The site on this target, an RxLR effector protein from the Brucella/Ochrobactrum group, posed a mixed chemical problem. A short helix exposed nonpolar proline, alanine and isoleucine among polar side chains, and a neighboring loop offered positive charges and backbone groups. A binder had to cover the nonpolar surface without leaving the polar atoms around it buried and unpaired.

Target sequence: MRSTIMAAIMLAVTGTATAAEKPIDTYSARLSERDHYSSSGQRLTKVAGIVRQDRANVHQFGKVDAEDEKDKFFSSKDNRAKLENMLVNLRISPIDQATIINATPLIFVEVYPTYVIITLK

Starting minibinder, 89 residues: MTKKEKLEKLFKKLAKDYDYEIEESKQGVLVLAFDVENEEILEEIFEKLKIEKLEDGNLYFSKDASKEIHENFSSAFVYDGNIYFGSLI

Folding the sequences together gives this model.
């Protein structure tokens, strides 16, 4: 028999009727130095741009870091174009934002139909 | 003196007239946060640190900013009304 706390946790976590659905894809990636530059060599200073560049490097340019996993969702160029909008709803603390911009953290990404969740490791 | 200690001294020098916090991430990024409560304070910080523009939450230093700033800050941005400066240590 689940308590009210367990039911609330299940509702918030497991993708029951009131919570987000289960992720449709997940992957780990190293946001390496090359992921911090656009194809034209401009330094990227937004989280969404760096994360998008990582997926473009993996799927489009064949520039895969050793710690990078492939995913299915962002193998599509159209889906990579959605990434900035999917990250608009992402809550990243300012210290995590500064870390993504300034360092090369390992991240774990959970992909949902309309948003992503990013965890720094 | 370690790089962290040098950066902390620089951060405190830049932030001495303001409410601020300094934090370090697990990945070795030292972060200075300014509390920016109104546009007057924002404009004052922009002038003092030679920040020439704010674009999409990112702050850009002018060429007139000190060599110390250019050598030590790799990012500056606004988040929830506060200014953040970050540097890898």
């Amino acid at each position: 028999m689940r308590s009210t706390i367990m039911a609330a946790i299940m509702l918030a976590v497991t993708g029951t009727a009131t919570a987000a659905e289960k992720p449709i894809d997940t992957y780990s990636a190293r946001l390496s130095e090359r992921d911090h530059y656009s194809s034209s060599g401009q330094r990227l200073t937004k989280v969404a741009g760096i994360v998008r560049q990582d997926r473009a490097n993996v799927h489009q340019f064949g520039k895969v870091d050793a710690e990078d996993e492939k995913d299915k969702f962002f193998s599509s160029k159209d889906n990579r174009a959605k990434l900035e909008n999917m990250l608009v709803n992402l809550r990243i603390s300012p210290i995590d934002q500064a870390t993504i911009i300034n360092a090369t953290p390992l991240i774990f990404v959970e992909v949902y139909p309309t948003y992503v969740i990013i965890t720094l490791k | 003196m370690t790089k962290k200690e040098k950066l902390e001294k620089l951060f405190k020098k830049l932030a001495k007239d303001y409410d601020y916090e300094i934090e370090e991430s697990k990945q070795g990024v030292l972060v200075l946060a300014f509390d920016v409560e109104n546009e007057e304070i924002l404009e004052e910080i922009f002038e003092k640190l030679k920040i020439e523009k704010l674009e999409d939450g990112n702050l850009y230093f002018s060429k007139d900013a000190s060599k110390e700033i250019h050598e030590n800050f790799s990012s500056a941005f606004v988040y929830d009304g506060n200014i953040y400066f970050g540097s890898l240590i």

All structures here were computed rather than measured, so every effect on binding is a prediction. Each variant carried mutations in the binder and was compared with its parent, the best design up to that point.

## Variant 1: position 24

Our model estimated that Glu24 to Asp greatly diminished binding. In the parent, this first-strand glutamate only grazed target Ile95, yet with a side chain one methylene shorter the binder could not be placed reliably. So marginal a contact did not explain the loss, and the mutation was dropped.

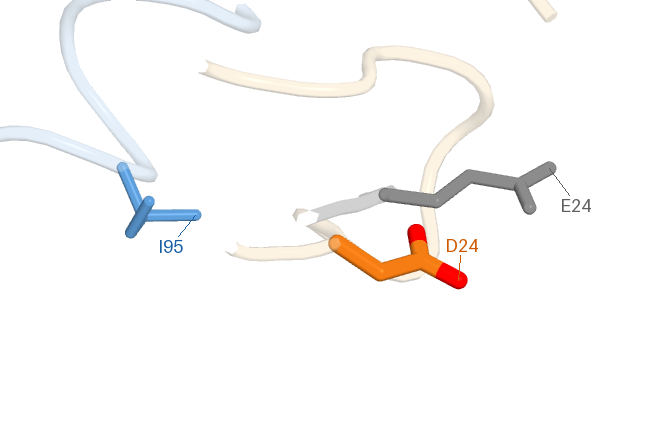
Binder Glu24 to Asp beside target Ile95, with the old side chain in gray, the new one in orange and the target in blue. Only one of the repeated predictions is pictured each time, with dashes for its possible hydrogen bonds; the description keeps to bonds found in a majority of the models.

## Variant 2: position 29

With Val29 to Met, predicted binding came out far weaker than for the parent. The valine, on the second strand, had rested against Ala98, Thr99 and Asn102 of the target helix, whereas the variant had no dependable binding geometry. A compact, branched side chain probably suited this close approach better than a long, flexible one. Valine stayed.

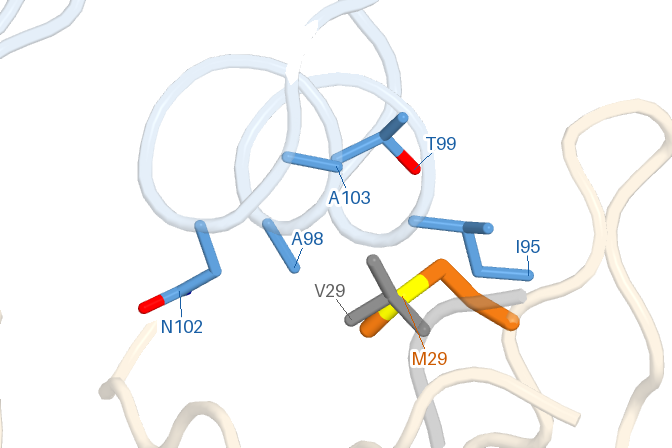
Binder Val29 to Met near target Ala98, Thr99 and Asn102.

## Variant 3: positions 54 and 75

Following Leu54 to Ser and Ser75 to Thr, the target was expected to be bound better than by the parent. On the third strand, Leu54 had made no lasting contact, while the serine hydrogen-bonded to target Gln42. Binder loop residue 75 gave up packing with target Ile101 and a hydrogen bond to Asn102, and lay against target Thr45 instead.

The binder also shifted. Its Val31 met target Ala98, and the backbones of its Asp56 and Leu59 bonded to target Lys46 and Thr45, respectively, while its Tyr79 left target Ile92 and Ser93. Better pairing with the polar loop may have supplied the gain, though neither mutation could be credited alone. Both were carried forward.

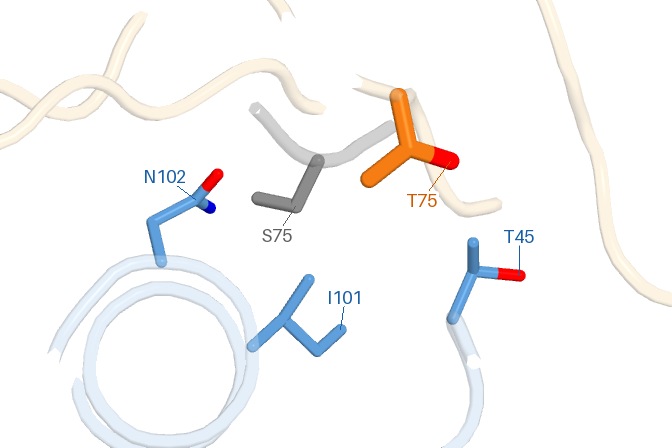
Binder Ser75 to Thr with target Thr45, Ile101 and Asn102, the old binder overlaid on the new pose.

## Variant 4: positions 19 and 37

Asp19 to Ala with Glu37 to Gln was predicted to be strongly unfavorable for binding. Both acidic loop residues had only brushed target Met1, and without them no trustworthy pose emerged. Those faint contacts did not account for the result, and the parent was kept.

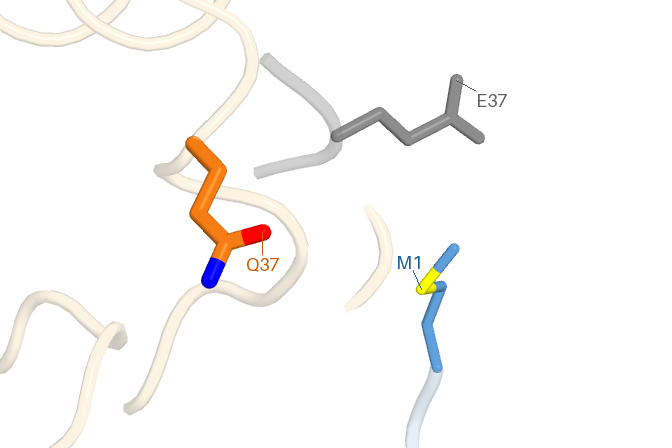
Binder Glu37 to Gln near target Met1, the variant superimposed on the parent's pose.

## Variant 5: positions 75 and 83

Our model estimated that Thr75 to Gly with Ile83 to Leu boosted binding. Where the threonine had packed against target Thr45, glycine only skimmed it and target Asn102. The backbone of neighboring binder Ala76 now hydrogen-bonded to Thr45, while binder Asn58 lost a hydrogen bond and packing there.

Removing the side chain may have let the binder's main chain approach the target loop. However, position 83 on the sixth strand, though clear of the target before and after, could have contributed through the fold. This variant became the parent.

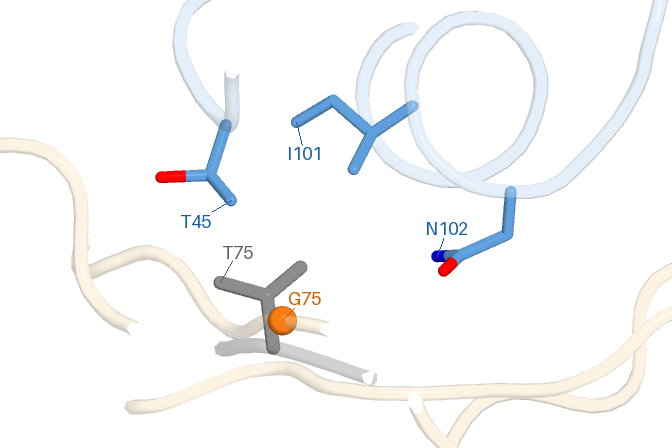
Binder Thr75 to Gly near target Thr45, Ile101 and Asn102.

## Variant 6: position 77

With Phe77 to Gln, computed binding came out far weaker than for the parent. From the fifth strand, the ring had covered target Gln97, Ala98 and Ile101. Glutamine still reached Gln97 and Ile101, even hydrogen-bonding to the former, but no longer touched Ala98. The new polar bond apparently could not replace a broad nonpolar face against the helix, and phenylalanine was retained.

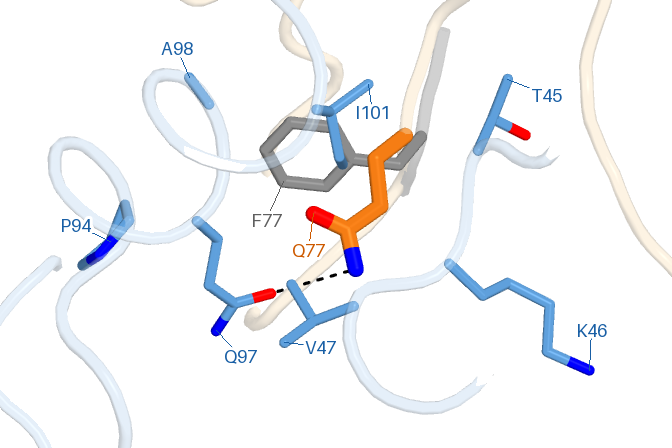
Binder Phe77 to Gln among target residues including Gln97, Ala98 and Ile101.

## Variant 7: positions 58 and 76

Following Asn58 to Ser and Ala76 to Arg, the target was predicted to be bound far worse than by the parent. Asn58 had lain against target Leu44 and bonded to the backbone of target Thr45; serine merely packed against Thr45. The backbone hydrogen bond of binder residue 76 moved from Thr45 to target Asn102, and the arginine leaned on target Ile101, near the positive charge of target Arg43.

The pose shifted, and binder Leu59 and Ser74 lost their bonds to the target loop. Bulk, repulsion and the missing amide were all plausible causes. Neither mutation was kept.

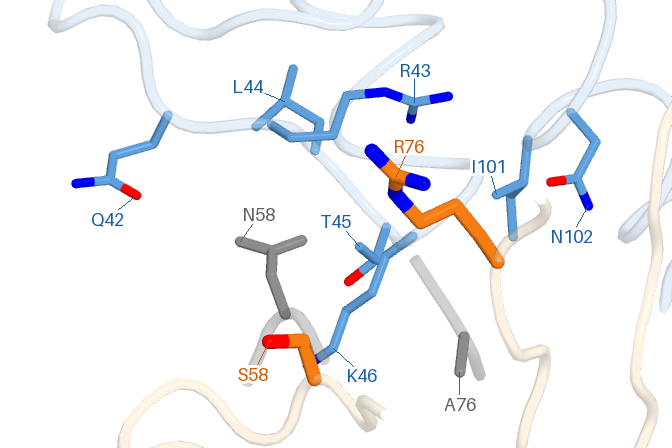
Binder Asn58 to Ser and Ala76 to Arg with target Arg43, Leu44, Thr45, Ile101 and Asn102.

## Variant 8: positions 23 and 79

Glu23 to Met with Tyr79 to Leu was neutral for modeled binding. Methionine lay against target Ile95 as glutamate had, and leucine took over the tyrosine's contact with target Pro94. These contacts seemed to involve carbon surface that either set of side chains could supply. The parent stood.

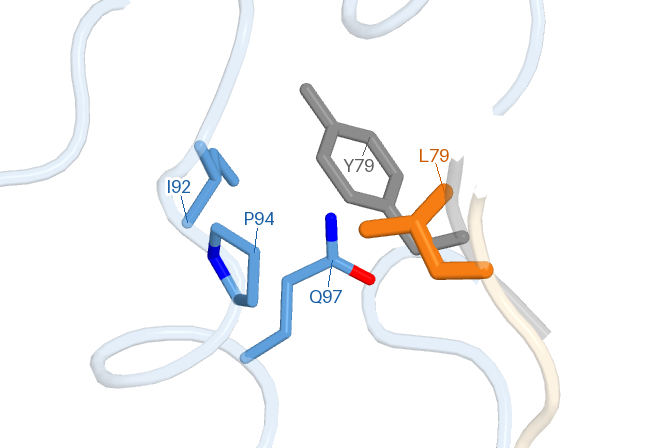
Binder Tyr79 to Leu near target Ile92, Pro94 and Gln97.

## Variant 9: positions 23 and 57

Our model estimated that Glu23 to Val with Gly57 to Tyr left binding essentially unchanged. Valine preserved the contact with target Ile95. The glycine had just reached target Lys46, but the tyrosine found no stable partner. Binder Asn58 traded target Leu44 for Lys46, and both it and binder Leu59 lost hydrogen bonds to target Thr45, suggesting that this part of the network could rearrange. The pair was not adopted.

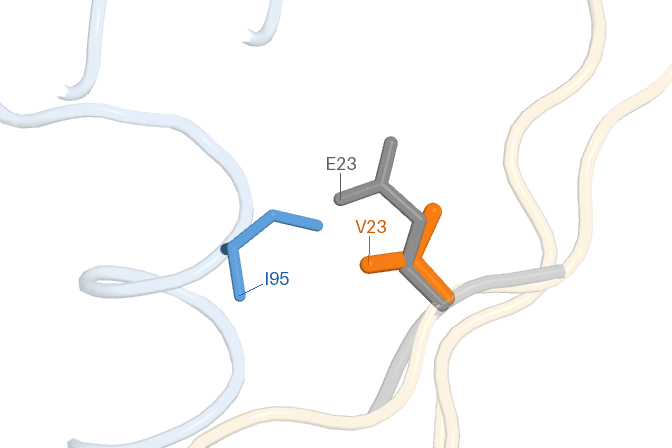
Binder Glu23 to Val beside target Ile95, the old binder overlaid on the new pose.

## Variant 10: positions 25 and 86

With Ser25 to Leu and Gly86 to Tyr, predicted binding fell far below the parent's. The serine had hydrogen-bonded to target Thr99, and the glycine had lightly touched target Asn102; the variant could not be positioned with any certainty. Loss of the hydroxyl or crowding by either larger side chain could have been responsible. Both were discarded.

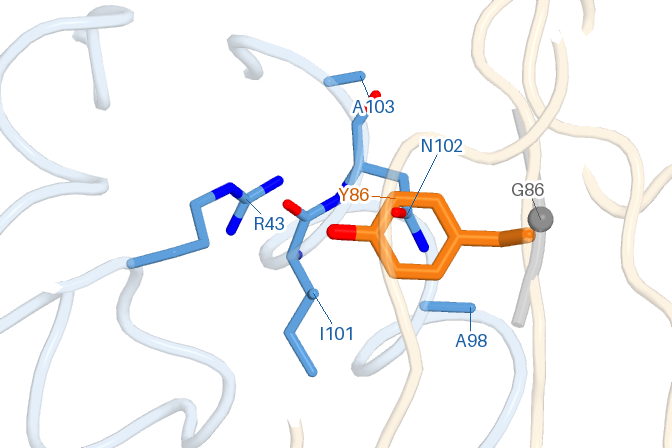
Binder Gly86 to Tyr near target Ala98, Ile101 and Asn102, the variant superimposed on the parent's pose.

## Variant 11: positions 84 and 88

Following Tyr84 to Trp and Leu88 to Ile, the target was expected to be bound about as well as by the parent. Either aromatic ring sat against target Pro94. Isoleucine packed against target Ala103, which leucine had only grazed, and the backbone of binder Gly75 gained a hydrogen bond to target Asn102. The added contacts brought no evident benefit, so the parent remained.

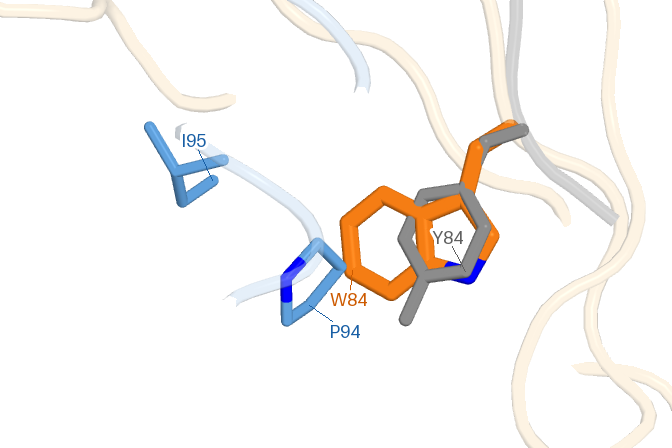
Binder Tyr84 to Trp beside target Pro94 and Ile95.

## Variant 12: position 76

Ala76 to Glu was predicted to be highly unfavorable for binding. Glutamate lay against target Thr45 and Ile101, and its backbone bonded to target Asn102 in place of Thr45. The binder shifted, its Asp56 losing the bond to target Lys46 and its Asn58 leaving target Leu44. Because the variant with arginine here had made the same backbone switch, size seemed a likelier problem than the sign of the charge. Alanine stayed.

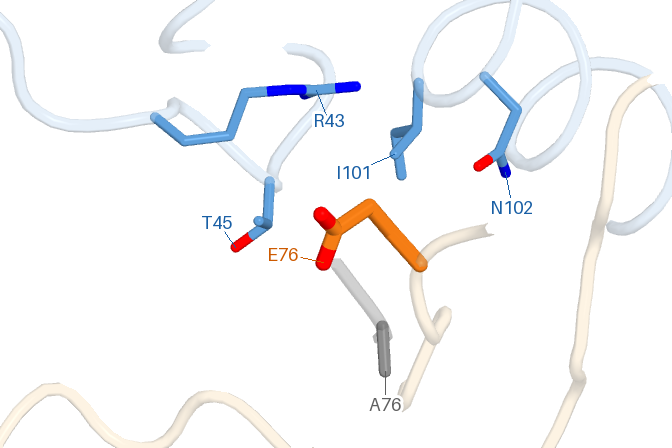
Binder Ala76 to Glu with target Arg43, Thr45, Ile101 and Asn102.

## Variant 13: positions 77 and 88

Our model estimated that Phe77 to Tyr with Leu88 to Ile sharply diminished binding. Tyrosine kept the ring's packing and added hydrogen bonds to the backbone of target Pro94 and Ala98, while isoleucine again met target Ala103. Binder Ala76, however, lost its backbone bond to target Thr45. Since Ile88 had been tolerated in variant 11, suspicion fell on the added hydroxyl, perhaps costly to accommodate against the helix. The parent was retained.

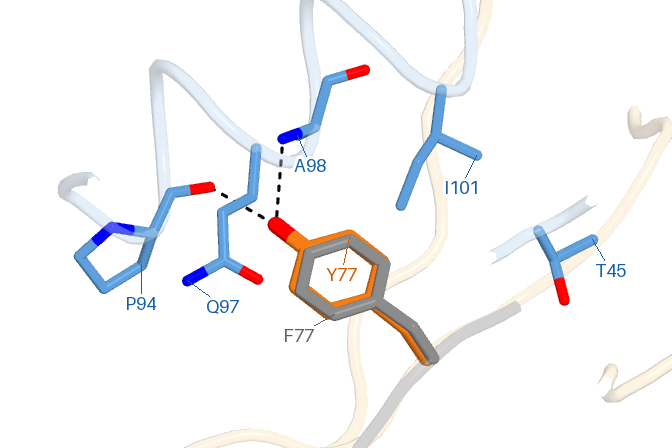
Binder Phe77 to Tyr with target Thr45, Pro94, Gln97, Ala98 and Ile101.

## Variant 14: position 85

With Phe85 to Leu, modeled binding came out stronger than for the parent. Neither side chain at this sixth-strand position touched the target consistently, and elsewhere binder Ser74 lost a hydrogen bond to target Arg43. The contacts therefore did not explain the gain; altered packing within the binder was one possibility. This variant became the parent.

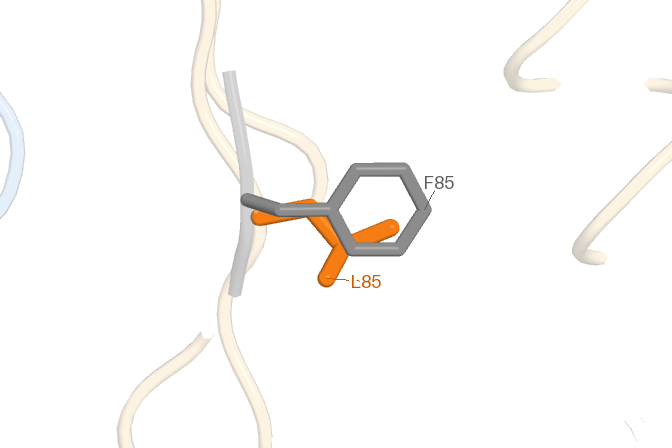
Binder Phe85 to Leu, with no target residue near enough to draw.

## Variant 15: position 64

Following Asp64 to Gly, the target was predicted to be bound about as well as before. This loop position had no persistent target contact in either form, which probably explained why removing its charge mattered little. The mutation was not kept.

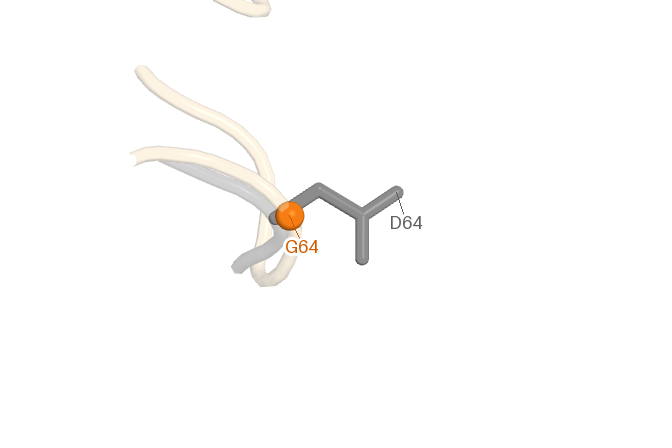
Binder Asp64 to Gly, with no target residue within drawing range.

## Variant 16: position 88

Leu88 to Phe was computed to be neutral for binding. Leucine, on the sixth strand, had only skimmed target Asn102 and Ala103, while the ring settled against Ala103. Covering so small a side chain apparently added little, and leucine stayed.

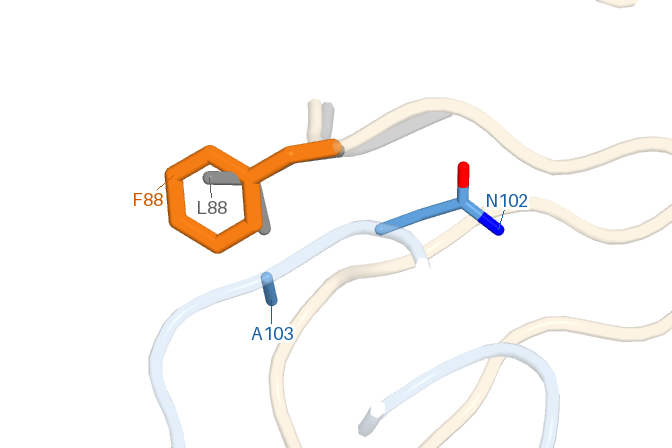
Binder Leu88 to Phe near target Asn102 and Ala103.

## Variant 17: position 88

Our model estimated that Leu88 to Ile alone did not appreciably change binding. A glancing contact again became packing against target Ala103, and the parent was kept. This neutrality strengthened the inference that the tyrosine at binder position 77 had caused the loss in variant 13.

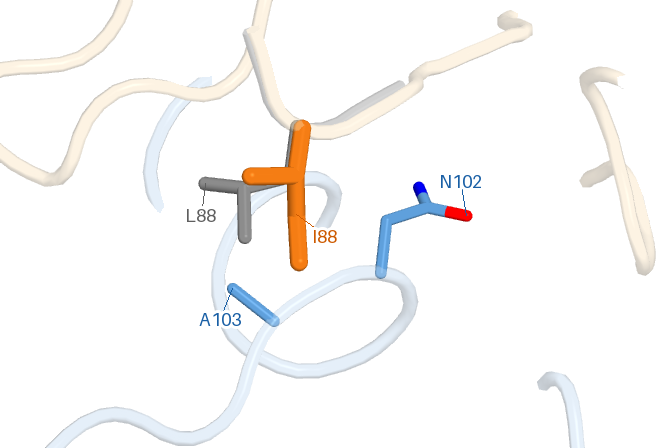
Binder Leu88 to Ile near target Asn102 and Ala103.

## Variant 18: positions 23 and 80

With Glu23 to Ser and Asp80 to Leu, predicted binding came out about equal to the parent's. Serine scarcely reached target Ile95, against which glutamate had packed, and binder loop position 80 had no regular partner either way. The packing from position 23 thus seemed dispensable. Neither mutation was carried forward.

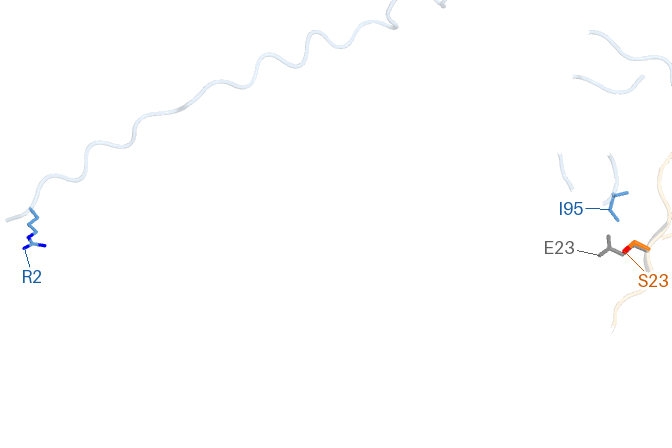
Binder Glu23 to Ser with target Arg2 and Ile95.

## Variant 19: positions 59 and 84

Following Leu59 to His and Tyr84 to Arg, the target was expected to be bound about as well as by the parent. Position 59 bonded to target Thr45 through its backbone, which histidine also supplied. Arginine replaced the ring against target Pro94, plausibly using its methylene chain or flat guanidinium face. The parent was unchanged.

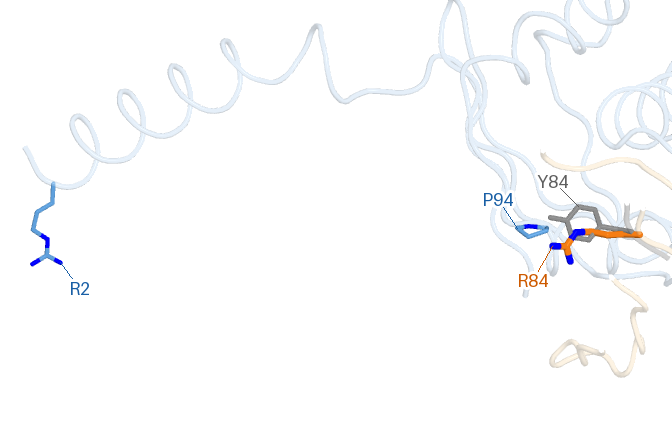
Binder Tyr84 to Arg with target Arg2 and Pro94.

## The resulting design

Variant 14 was the best overall, with a confidently modeled interface and predicted binding far better than at the start. It carried Leu54 to Ser, Ser75 to Gly (by way of Thr), Ile83 to Leu and Phe85 to Leu.

Final sequence: MTKKEKLEKLFKKLAKDYDYEIEESKQGVLVLAFDVENEEILEEIFEKLKIEKSEDGNLYFSKDASKEIHENFSGAFVYDGNLYLGSLI

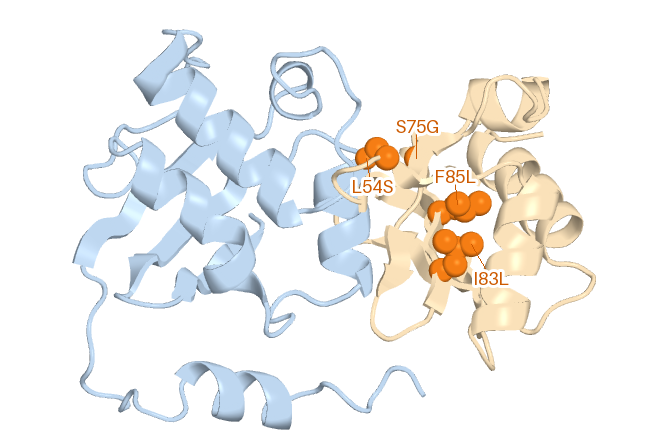
The whole final complex, with the target in pale blue, the binder in pale orange and side chains that differ from the start as orange spheres.

## What this target wanted

Against the target helix, the predictions favored closely fitted nonpolar side chains: binder Phe77 over target Pro94, Gln97, Ala98 and Ile101, and compact binder Val29 against target Thr99 and Asn102. Alongside them, binder Val31 covered target Ile95 and Ala98, and binder Ser25 bonded to target Thr99, though neither was tested alone.

Along the target loop from Gln42 to Lys46, the predictions favored designs with polar binder Ser54 and Asn58, and with small Gly75 and Ala76, the latter bonding through its backbone to target Thr45. Leucine was also favored over phenylalanine at binder position 85, away from direct contact. Binder positions 23, 57, 59, 64, 79, 80, 84 and 88 tolerated the substitutions tried.

The predictions argued against polar groups at binder position 77, long charged side chains at 76, methionine at 29 and aspartate at 24. They also disfavored enlarging 25 and 86 together or neutralizing 19 and 37 together. A new hydrogen bond was no assurance of better predicted binding when existing packing or backbone pairing was disturbed.